# Minibinder edits against the enamine deaminase RidA

A phenylalanine on a loop is the landmark of this site on RidA, an enamine deaminase from Pseudomonadota. The binder is a helical miniprotein of 63 residues.

Target sequence: MTKTVIYSPNVTRTKAPHAHAVRTGNLVFVSGCPAYFGEMQLAKGDFPAQMRQCLTNLKNILEEAGSSLEKVVKVNIFLDRRADFDEMNEIYREFFGNDSMQWPARTTVEARLPRKDFLLEIECVAEV

Starting binder: GLSKPEEMVALLVRVYKSQDEPNPAKMLKAAEFMLRQYGYSKEERAEVMAALSKALAEIEAAQ

The two are predicted to dock like this:
């Protein structure tokens, strides 16, 4: 099996049994990123802060893997509250831009996340 | 995009107060890394870190 396990030194690493990402061939699969920073600090109740932190974590993991946000082909976003969808889109455009011909494919769903205070998680697939 | 330094200080203080076992040194280390990740200038980072350090010391002195 030829896969490369990726951990970014700039992204919080928990004890849960998953890598930050796995690279295989020309594709990078990034694990669902919660909005942790530092030693599992979290902006509880603050959706825009958590959204920005999740996207920043995703960006750092992609760069560690030899990729970038511009090379993302699929994004999956899991929201705790569907009411945050419009604010999610506003912040998402700050990271992915406003050119519709450059946007990755995307799925967004409301889901119960594995930890009480998570307002979202984001995962993605990118090319290298 | 980026929040103004004073808004970022307010956010980081809110995060600190919400922790079950807040630790000033760990919070300051986490904040410094976060500011670099976000791309704040050296001057902006110094401003935020100075204000945050003062705020955390005041919170701890009141405990």
């Amino acid at each position: 099996m030829t896969k490369t396990v990726i951990y970014s030194p700039n992204v919080t690493r928990t004890k849960a049994p998953h890598a930050h990402a796995v690279r295989t061939g020309n594709l990078v699969f990034v694990s669902g990123c919660p909005a942790y920073f530092g030693e599992m600090q979290l902006a509880k109740g603050d959706f825009p802060a958590q959204m920005r932190q999740c996207l920043t974590n995703l960006k750092n993991i992609l760069e560690e893997a030899g990729s970038s946000l511009e090379k993302v082909v699929k994004v999956n976003i899991f929201l705790d509250r569907r009411a945050d969808f419009d604010e999610m889109n506003e912040i998402y455009r700050e990271f992915f831009g406003n050119d519709s011909m450059q946007w990755p494919a995307r799925t967004t769903v409301e889901a119960r996340l594995p930890r009480k205070d998570f307002l979202l998680e984001i995962e993605c697939v990118a090319e290298v | 995009g980026l929040s103004k330094p004073e808004e970022m200080v307010a956010l980081l203080v809110r995060v600190y107060k919400s922790q079950d076992e807040p630790n000033p040194a760990k919070m300051l280390k986490a904040a410094e890394f976060m500011l670099r990740q976000y791309g704040y200038s050296k001057e902006e980072r110094a401003e935020v870190m100075a204000a945050l350090s003062k705020a955390l010391a005041e919170i701890e002195a009141a405990q």

At the start, the target's Phe37 is surrounded by Leu12 and Val15 from binder helix 1 and Met27, Ala30 and Met34 from helix 2. The binder's Arg14 and Lys26 form salt bridges with the target's Asp46 and Glu39, while its Gln37 and Tyr38 hydrogen bond to the target's Gln53.

Nothing here is measured: the structures are predicted, and each edit's effect is inferred from the computed interface. Every trial is compared with the working design, the best so far, and its edits are discarded unless stated otherwise.

## Trial 1: L12D+V15L

L12D+V15L is predicted to impair binding severely. Both original helix 1 residues rest against target Phe37, with Val15 also reaching Gln41, Leu42 and Ala43, and the variant cannot be placed reliably. Burying a charged aspartate beside an aromatic ring is a plausible cause, though the larger leucine may contribute.

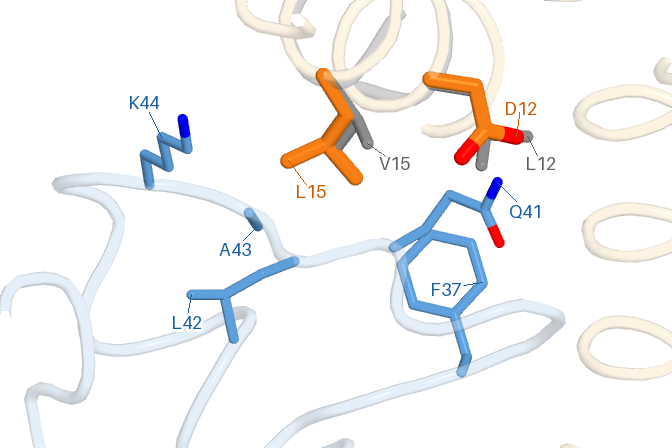
V15L and L12D are overlaid on the earlier pose near target Phe37, Gln41, Leu42 and Ala43, with old side chains gray, new ones orange and target residues blue. Dashes in these pictures mark polar contacts in a single prediction; a bond that most other predictions lack is treated as absent in the text.

## Trial 2: L11K+V15L+K26Y

L11K+V15L+K26Y is predicted to destabilize the complex greatly. The edits put a charge where binder Leu11 meets target Ala49, enlarge Val15 and remove the lysine that pairs with target Glu39. No dependable arrangement emerges, and any of them could be responsible.

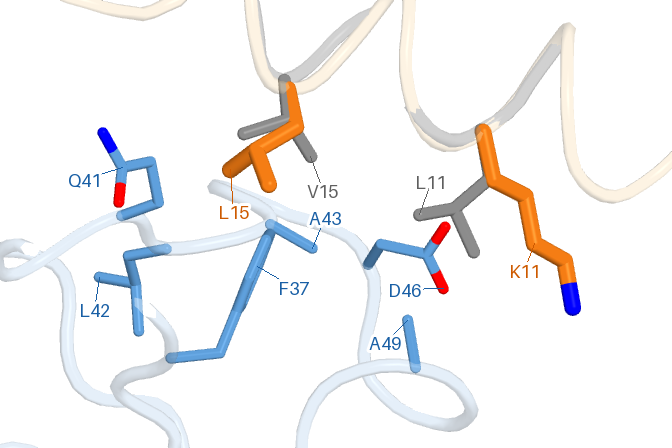
V15L and L11K are laid onto the earlier pose beside target Phe37, Ala43 and Ala49.

## Trial 3: V15I+K17G+N23D

V15I+K17G+N23D is predicted to impair binding. Binder Ile15 keeps target Phe37 and Ala43 but loses Gln41 and Leu42, although binder Gln37 gains a hydrogen bond to target Asn57. Positions 17 and 23 make no lasting target contact before or after. Isoleucine may fit less well than valine, or glycine may loosen helix 1.

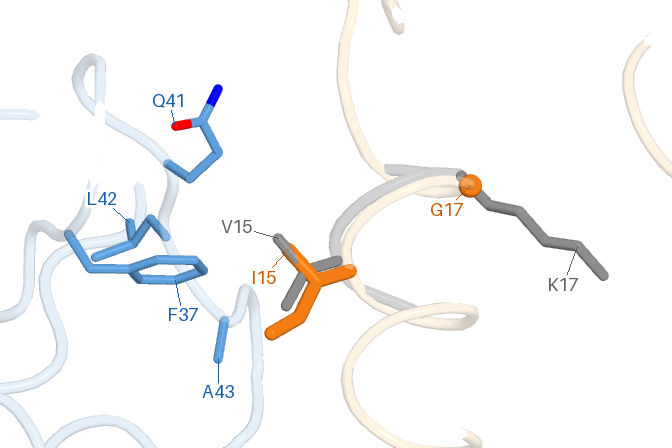
V15I and K17G appear with target Phe37, Gln41, Leu42 and Ala43.

## Trial 4: Q37L

On its own, Q37L is predicted to impair binding sharply. This helix 2 glutamine hydrogen bonds to the target's Asn10 backbone and Gln53, and lies against Thr56. Leucine cannot form those bonds, which may be why no convincing pose remains in this setting.

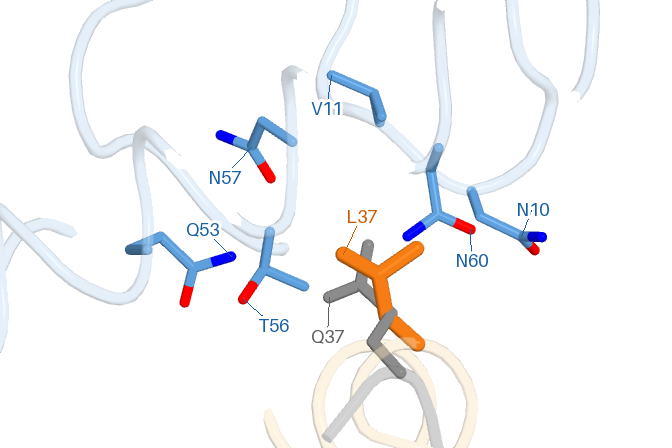
Q37L is shown among target Asn10, Gln53, Thr56 and Asn60.

## Trial 5: R14A

R14A is predicted to improve binding and enters the working design. The helix 1 arginine gives up its salt bridge with target Asp46, and alanine makes no lasting contact in its place. The contacts do not explain the gain, though exposed salt bridges often contribute little and alanine suits a helix.

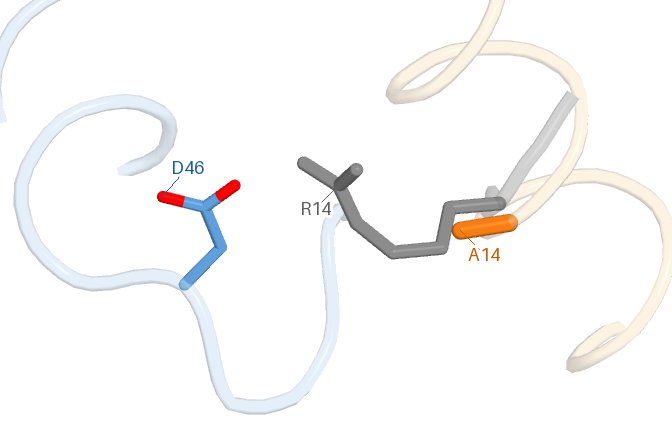
R14A is shown beside target Asp46.

## Trial 6: V15I+M34L

Together, V15I+M34L are predicted to destabilize the complex severely. The binder's Val15 and Met34 touch target Phe37 from different helices, and the variant has no reliable placement. Both replacements are hydrophobic, suggesting that shape matters around the ring, though their effects cannot be separated.

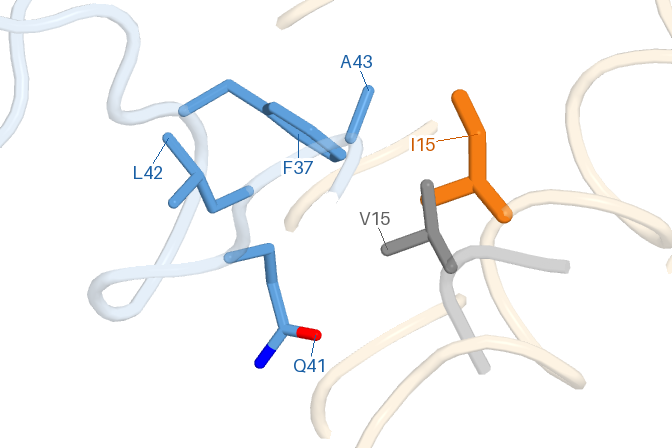
V15I appears with target Phe37, Gln41, Leu42 and Ala43.

## Trial 7: Y38Q

The single edit Y38Q is predicted to impair binding. Glutamine retains the helix 2 tyrosine's hydrogen bond to target Gln53 but not its packing against Thr56. Binder Leu11 also shifts from target Ala49 to Ala43. With the neighboring residues unchanged, the lost packing may go uncompensated.

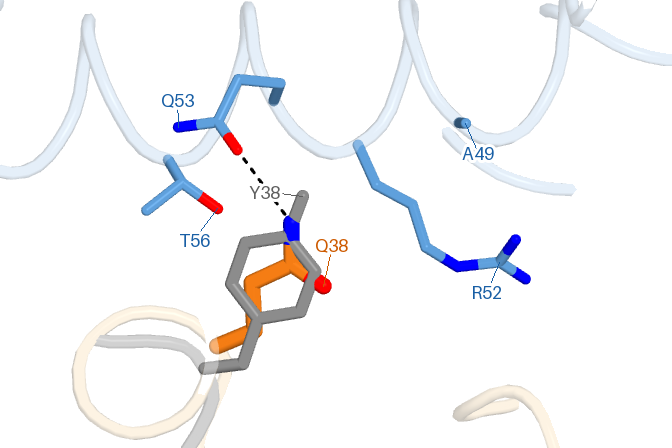
Y38Q is shown with target Ala49, Arg52, Gln53 and Thr56.

## Trial 8: Q37L

Repeated with Ala14 in the binder, Q37L is again predicted to impair binding severely. Here Gln37 only grazes target Asn10, Thr56 and Asn60, yet the leucine variant still finds no dependable pose. Lost hydrogen bonds therefore seem an incomplete explanation.

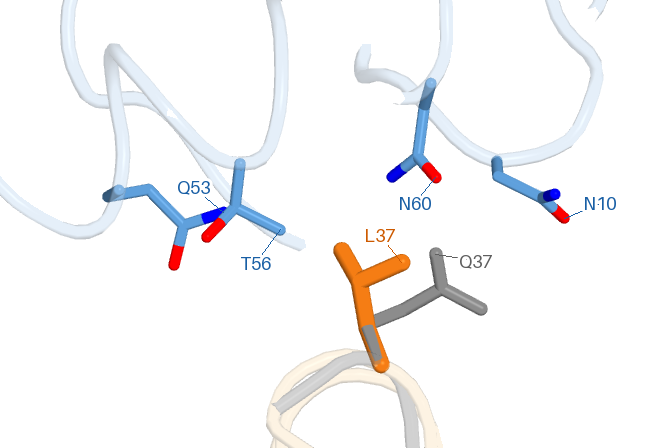
Q37L is overlaid on the earlier pose near target Asn10, Gln53, Thr56 and Asn60.

## Trial 9: M27I+F33I

M27I+F33I is predicted to leave binding about the same, and the working design stays as it is. On helix 2, Ile27 keeps methionine's contact with target Phe37, while Ile33 only brushes target Asn10, against which Phe33 packs. Binder Ser18 also loses its packing against target Lys44. Both edited positions appear to have some latitude.

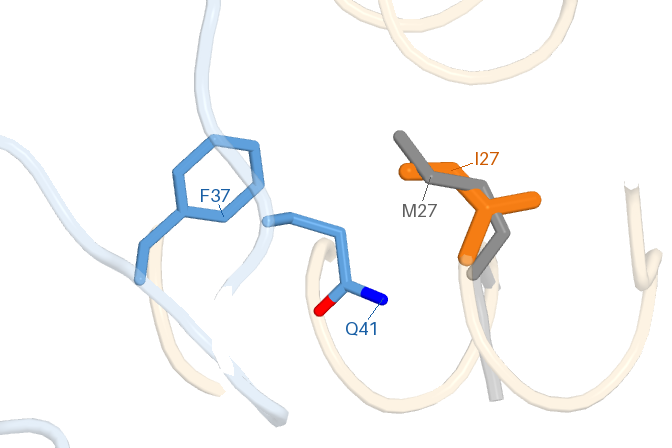
M27I appears beside target Phe37 and Gln41.

## Trial 10: S18I+Q19E+Y38R

S18I+Q19E+Y38R is predicted to destabilize the complex greatly. In the working design, Ser18 touches target Lys44 and makes a backbone hydrogen bond to it, loop residue Gln19 meets target Gln41, and Tyr38 engages target Gln53 and Thr56. The variant's placement is uncertain, and either the added bulk or the new charges could be at fault.

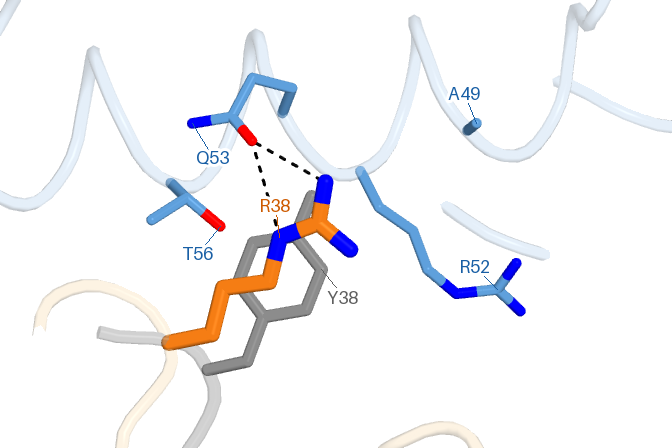
Y38R is shown with target Ala49, Arg52, Gln53 and Thr56.

## Trial 11: M27H+Y38S

The pair M27H+Y38S is predicted to impair binding heavily. Histidine brings polarity to methionine's place beside target Phe37, and serine is probably too short to reach target Gln53 as tyrosine does. Either could account for the lack of a reliable pose.

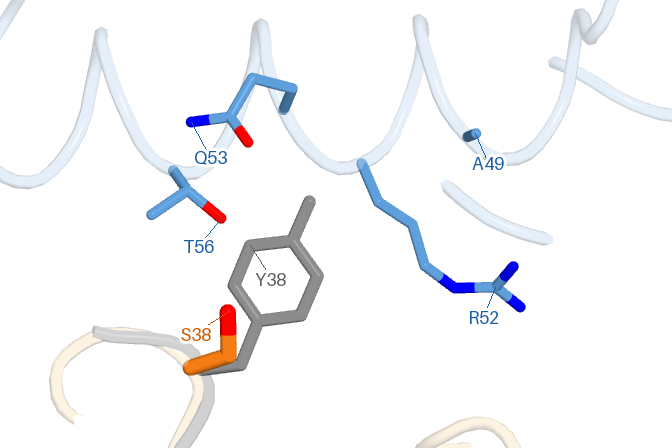
Y38S is laid onto the earlier pose near target Arg52, Gln53 and Thr56.

## Trial 12: F33R

By itself, F33R is predicted to destabilize the complex severely. Binder Phe33 lies against target Asn10, whereas the arginine variant has no convincing placement. Exchanging a ring for a flexible, charged side chain may remove packing that the current neighbors cannot replace.

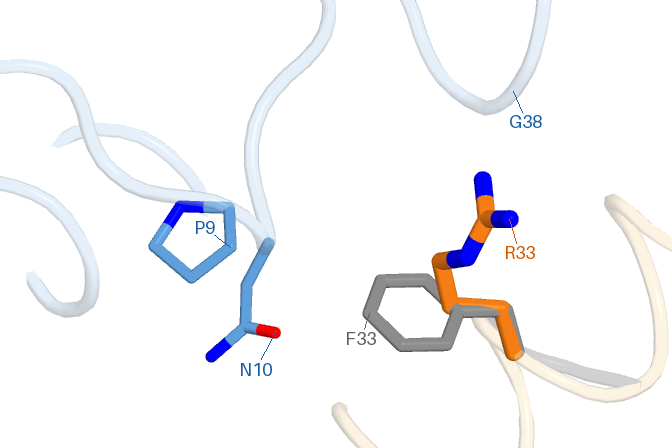
F33R is overlaid on the earlier pose beside target Pro9, Asn10 and Gly38.

## Trial 13: A30Y

A30Y is predicted to impair binding drastically. The small helix 2 alanine sits directly against target Phe37, and with tyrosine there the binder cannot be positioned confidently. There is probably no room for another ring.

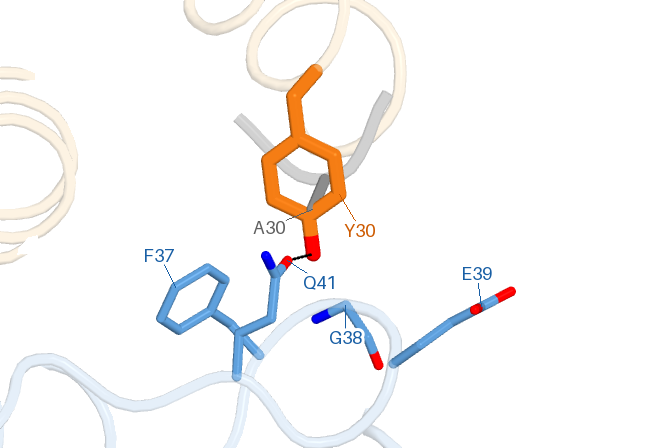
A30Y appears with target Phe37, Gly38, Glu39 and Gln41.

## Trial 14: S18K+M27F+A30K

S18K+M27F+A30K is predicted to destabilize the complex greatly. Each edit enlarges a contacting side chain, Ser18 at target Lys44, and Met27 and Ala30 at target Phe37. No reliable pose results. Crowding at position 30 would agree with trial 13, but the other edits may matter too.

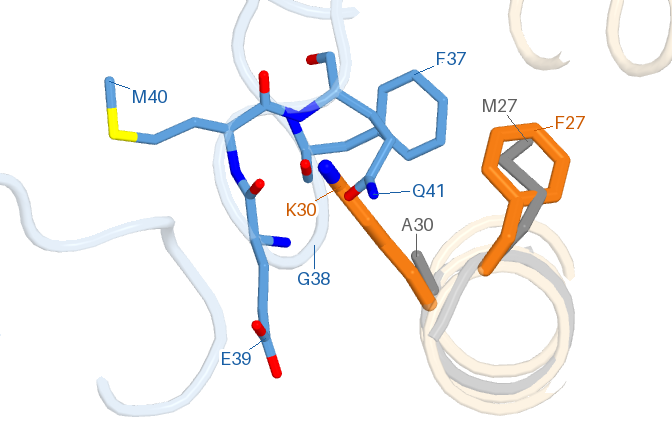
A30K and M27F are laid onto the earlier pose near target Phe37, Glu39 and Gln41.

## Trial 15: F33R+Q37L+Y38Q

F33R+Q37L+Y38Q is predicted to stabilize the complex, and all three edits join the working design. Arg33 trades phenylalanine's packing against target Asn10 for a hydrogen bond to the backbone of target Pro9. Leu37 now rests on Asn10, which glutamine only grazes, and Gln38 keeps the hydrogen bond to target Gln53 while giving up Thr56.

Each edit alone is predicted to impair binding in the same background, so the benefit belongs to the combination. These positions are neighbors on helix 2, and leucine may take over the packing role of Phe33 only when the surrounding rings are gone.

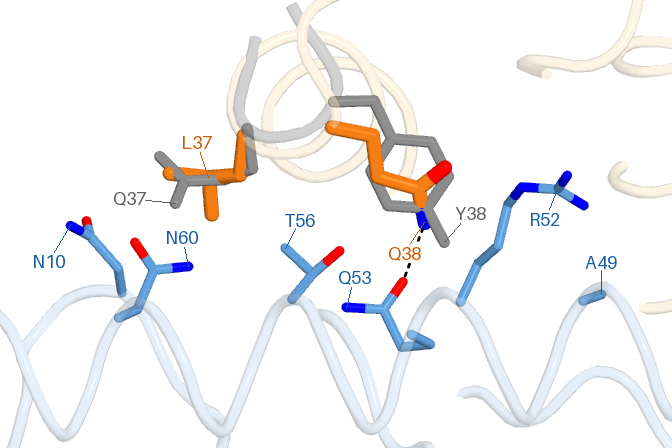
Y38Q and Q37L are shown with target Asn10, Arg52, Gln53 and Thr56.

## Trial 16: V15I+S18T

V15I+S18T is predicted to impair binding severely. Each edit adds just one carbon, where Val15 meets the target loop from Phe37 to Ala43 and Ser18 meets Lys44, yet no dependable pose survives. Helix 1 seems to fit this loop with little space to spare.

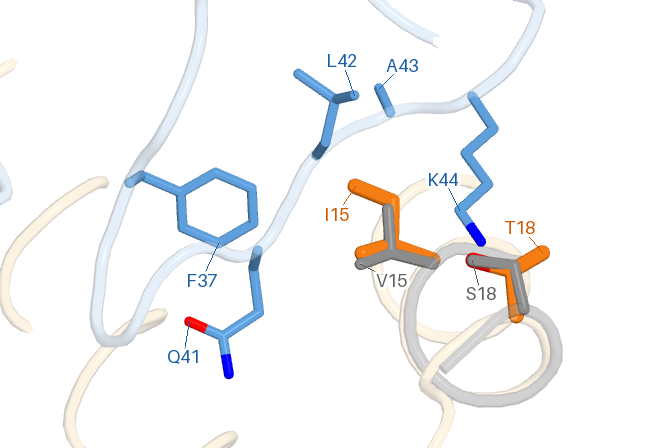
V15I and S18T appear with target Phe37, Gln41, Ala43 and Lys44.

## Trial 17: L11F+R33I

L11F+R33I is predicted to destabilize the complex sharply. In the working design, Leu11 lightly touches target Ala43, Asp46 and Ala49, and Arg33 bonds to the target's Pro9 backbone. The variant cannot be placed reliably, perhaps because phenylalanine crowds helix 1 against the target or because isoleucine cannot supply that hydrogen bond.

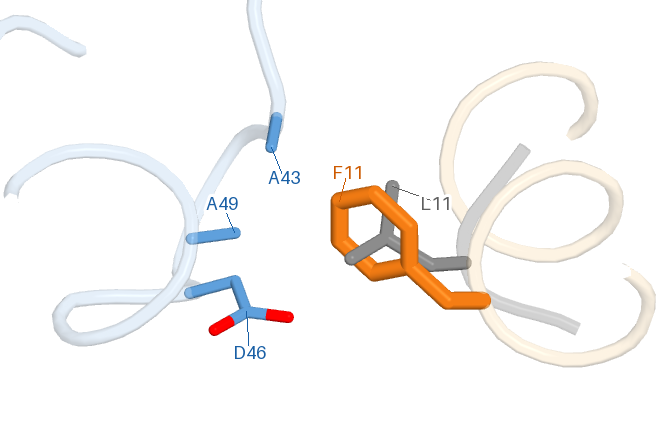
L11F is shown near target Ala43, Asp46 and Ala49.

## Trial 18: A14N+K26I

A14N+K26I is predicted to improve binding, and both edits are kept. Neither alanine nor asparagine at position 14 holds a target contact. Ile26 still lies against target Glu39, without lysine's salt bridge. A compact hydrophobic side chain may suit that spot, but neither edit is isolated and the contacts do not settle the cause.

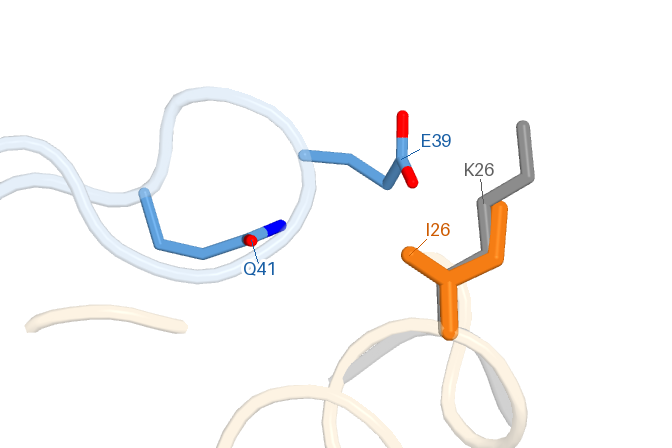
K26I appears beside target Glu39 and Gln41.

## R14N+K26I+F33R+Q37L+Y38Q

The best design overall comes from trial 18. Relative to the start, its edits are predicted to improve binding greatly, and its interface is modelled with confidence.

Final binder: GLSKPEEMVALLVNVYKSQDEPNPAIMLKAAERMLRLQGYSKEERAEVMAALSKALAEIEAAQ

In this model, binder Arg33 also hydrogen bonds to target Asn10, Gln38 lies against target Arg52, and the backbone of Gly1 bonds to target Arg52 and Glu94.

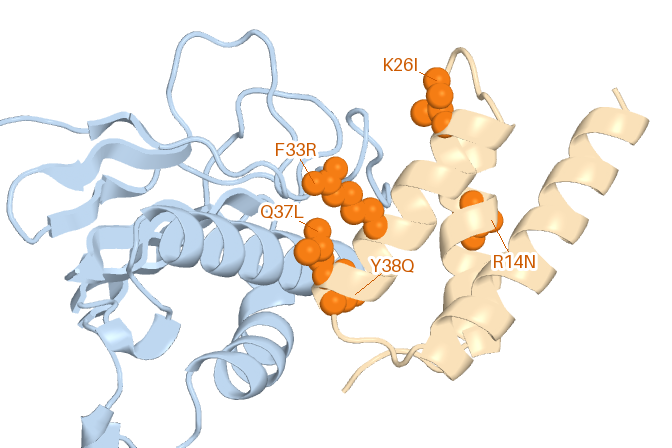
The whole final complex shows the target in pale blue and the binder in pale orange, with side chains that differ from the start as orange spheres.

## What this target wants from a binder

The predictions favor a close hydrophobic fit around target Phe37, built from binder Leu12, Val15, Met27, Ala30 and Met34. Position 30 appears to need a small side chain, while position 27 accepts isoleucine alongside F33I. Valine is the safest choice at 15, since every variant with leucine or isoleucine there fares worse, though always with other edits present. Leu11, Ser18 and Gln19 extend this binder face and are likewise best retained.

Toward target Pro9, Asn10 and Gln53, the predictions favor Arg33, Leu37 and Gln38 as a set: a long hydrogen bond donor, an aliphatic side chain for packing and a polar amide. Neither starting salt bridge appears necessary, and the favored design has neutral residues at 14 and 26.

The changes to avoid, on these predictions, are added charge or bulk around target Phe37, larger side chains on the contacting face of helix 1, and any one of F33R, Q37L and Y38Q without its partners.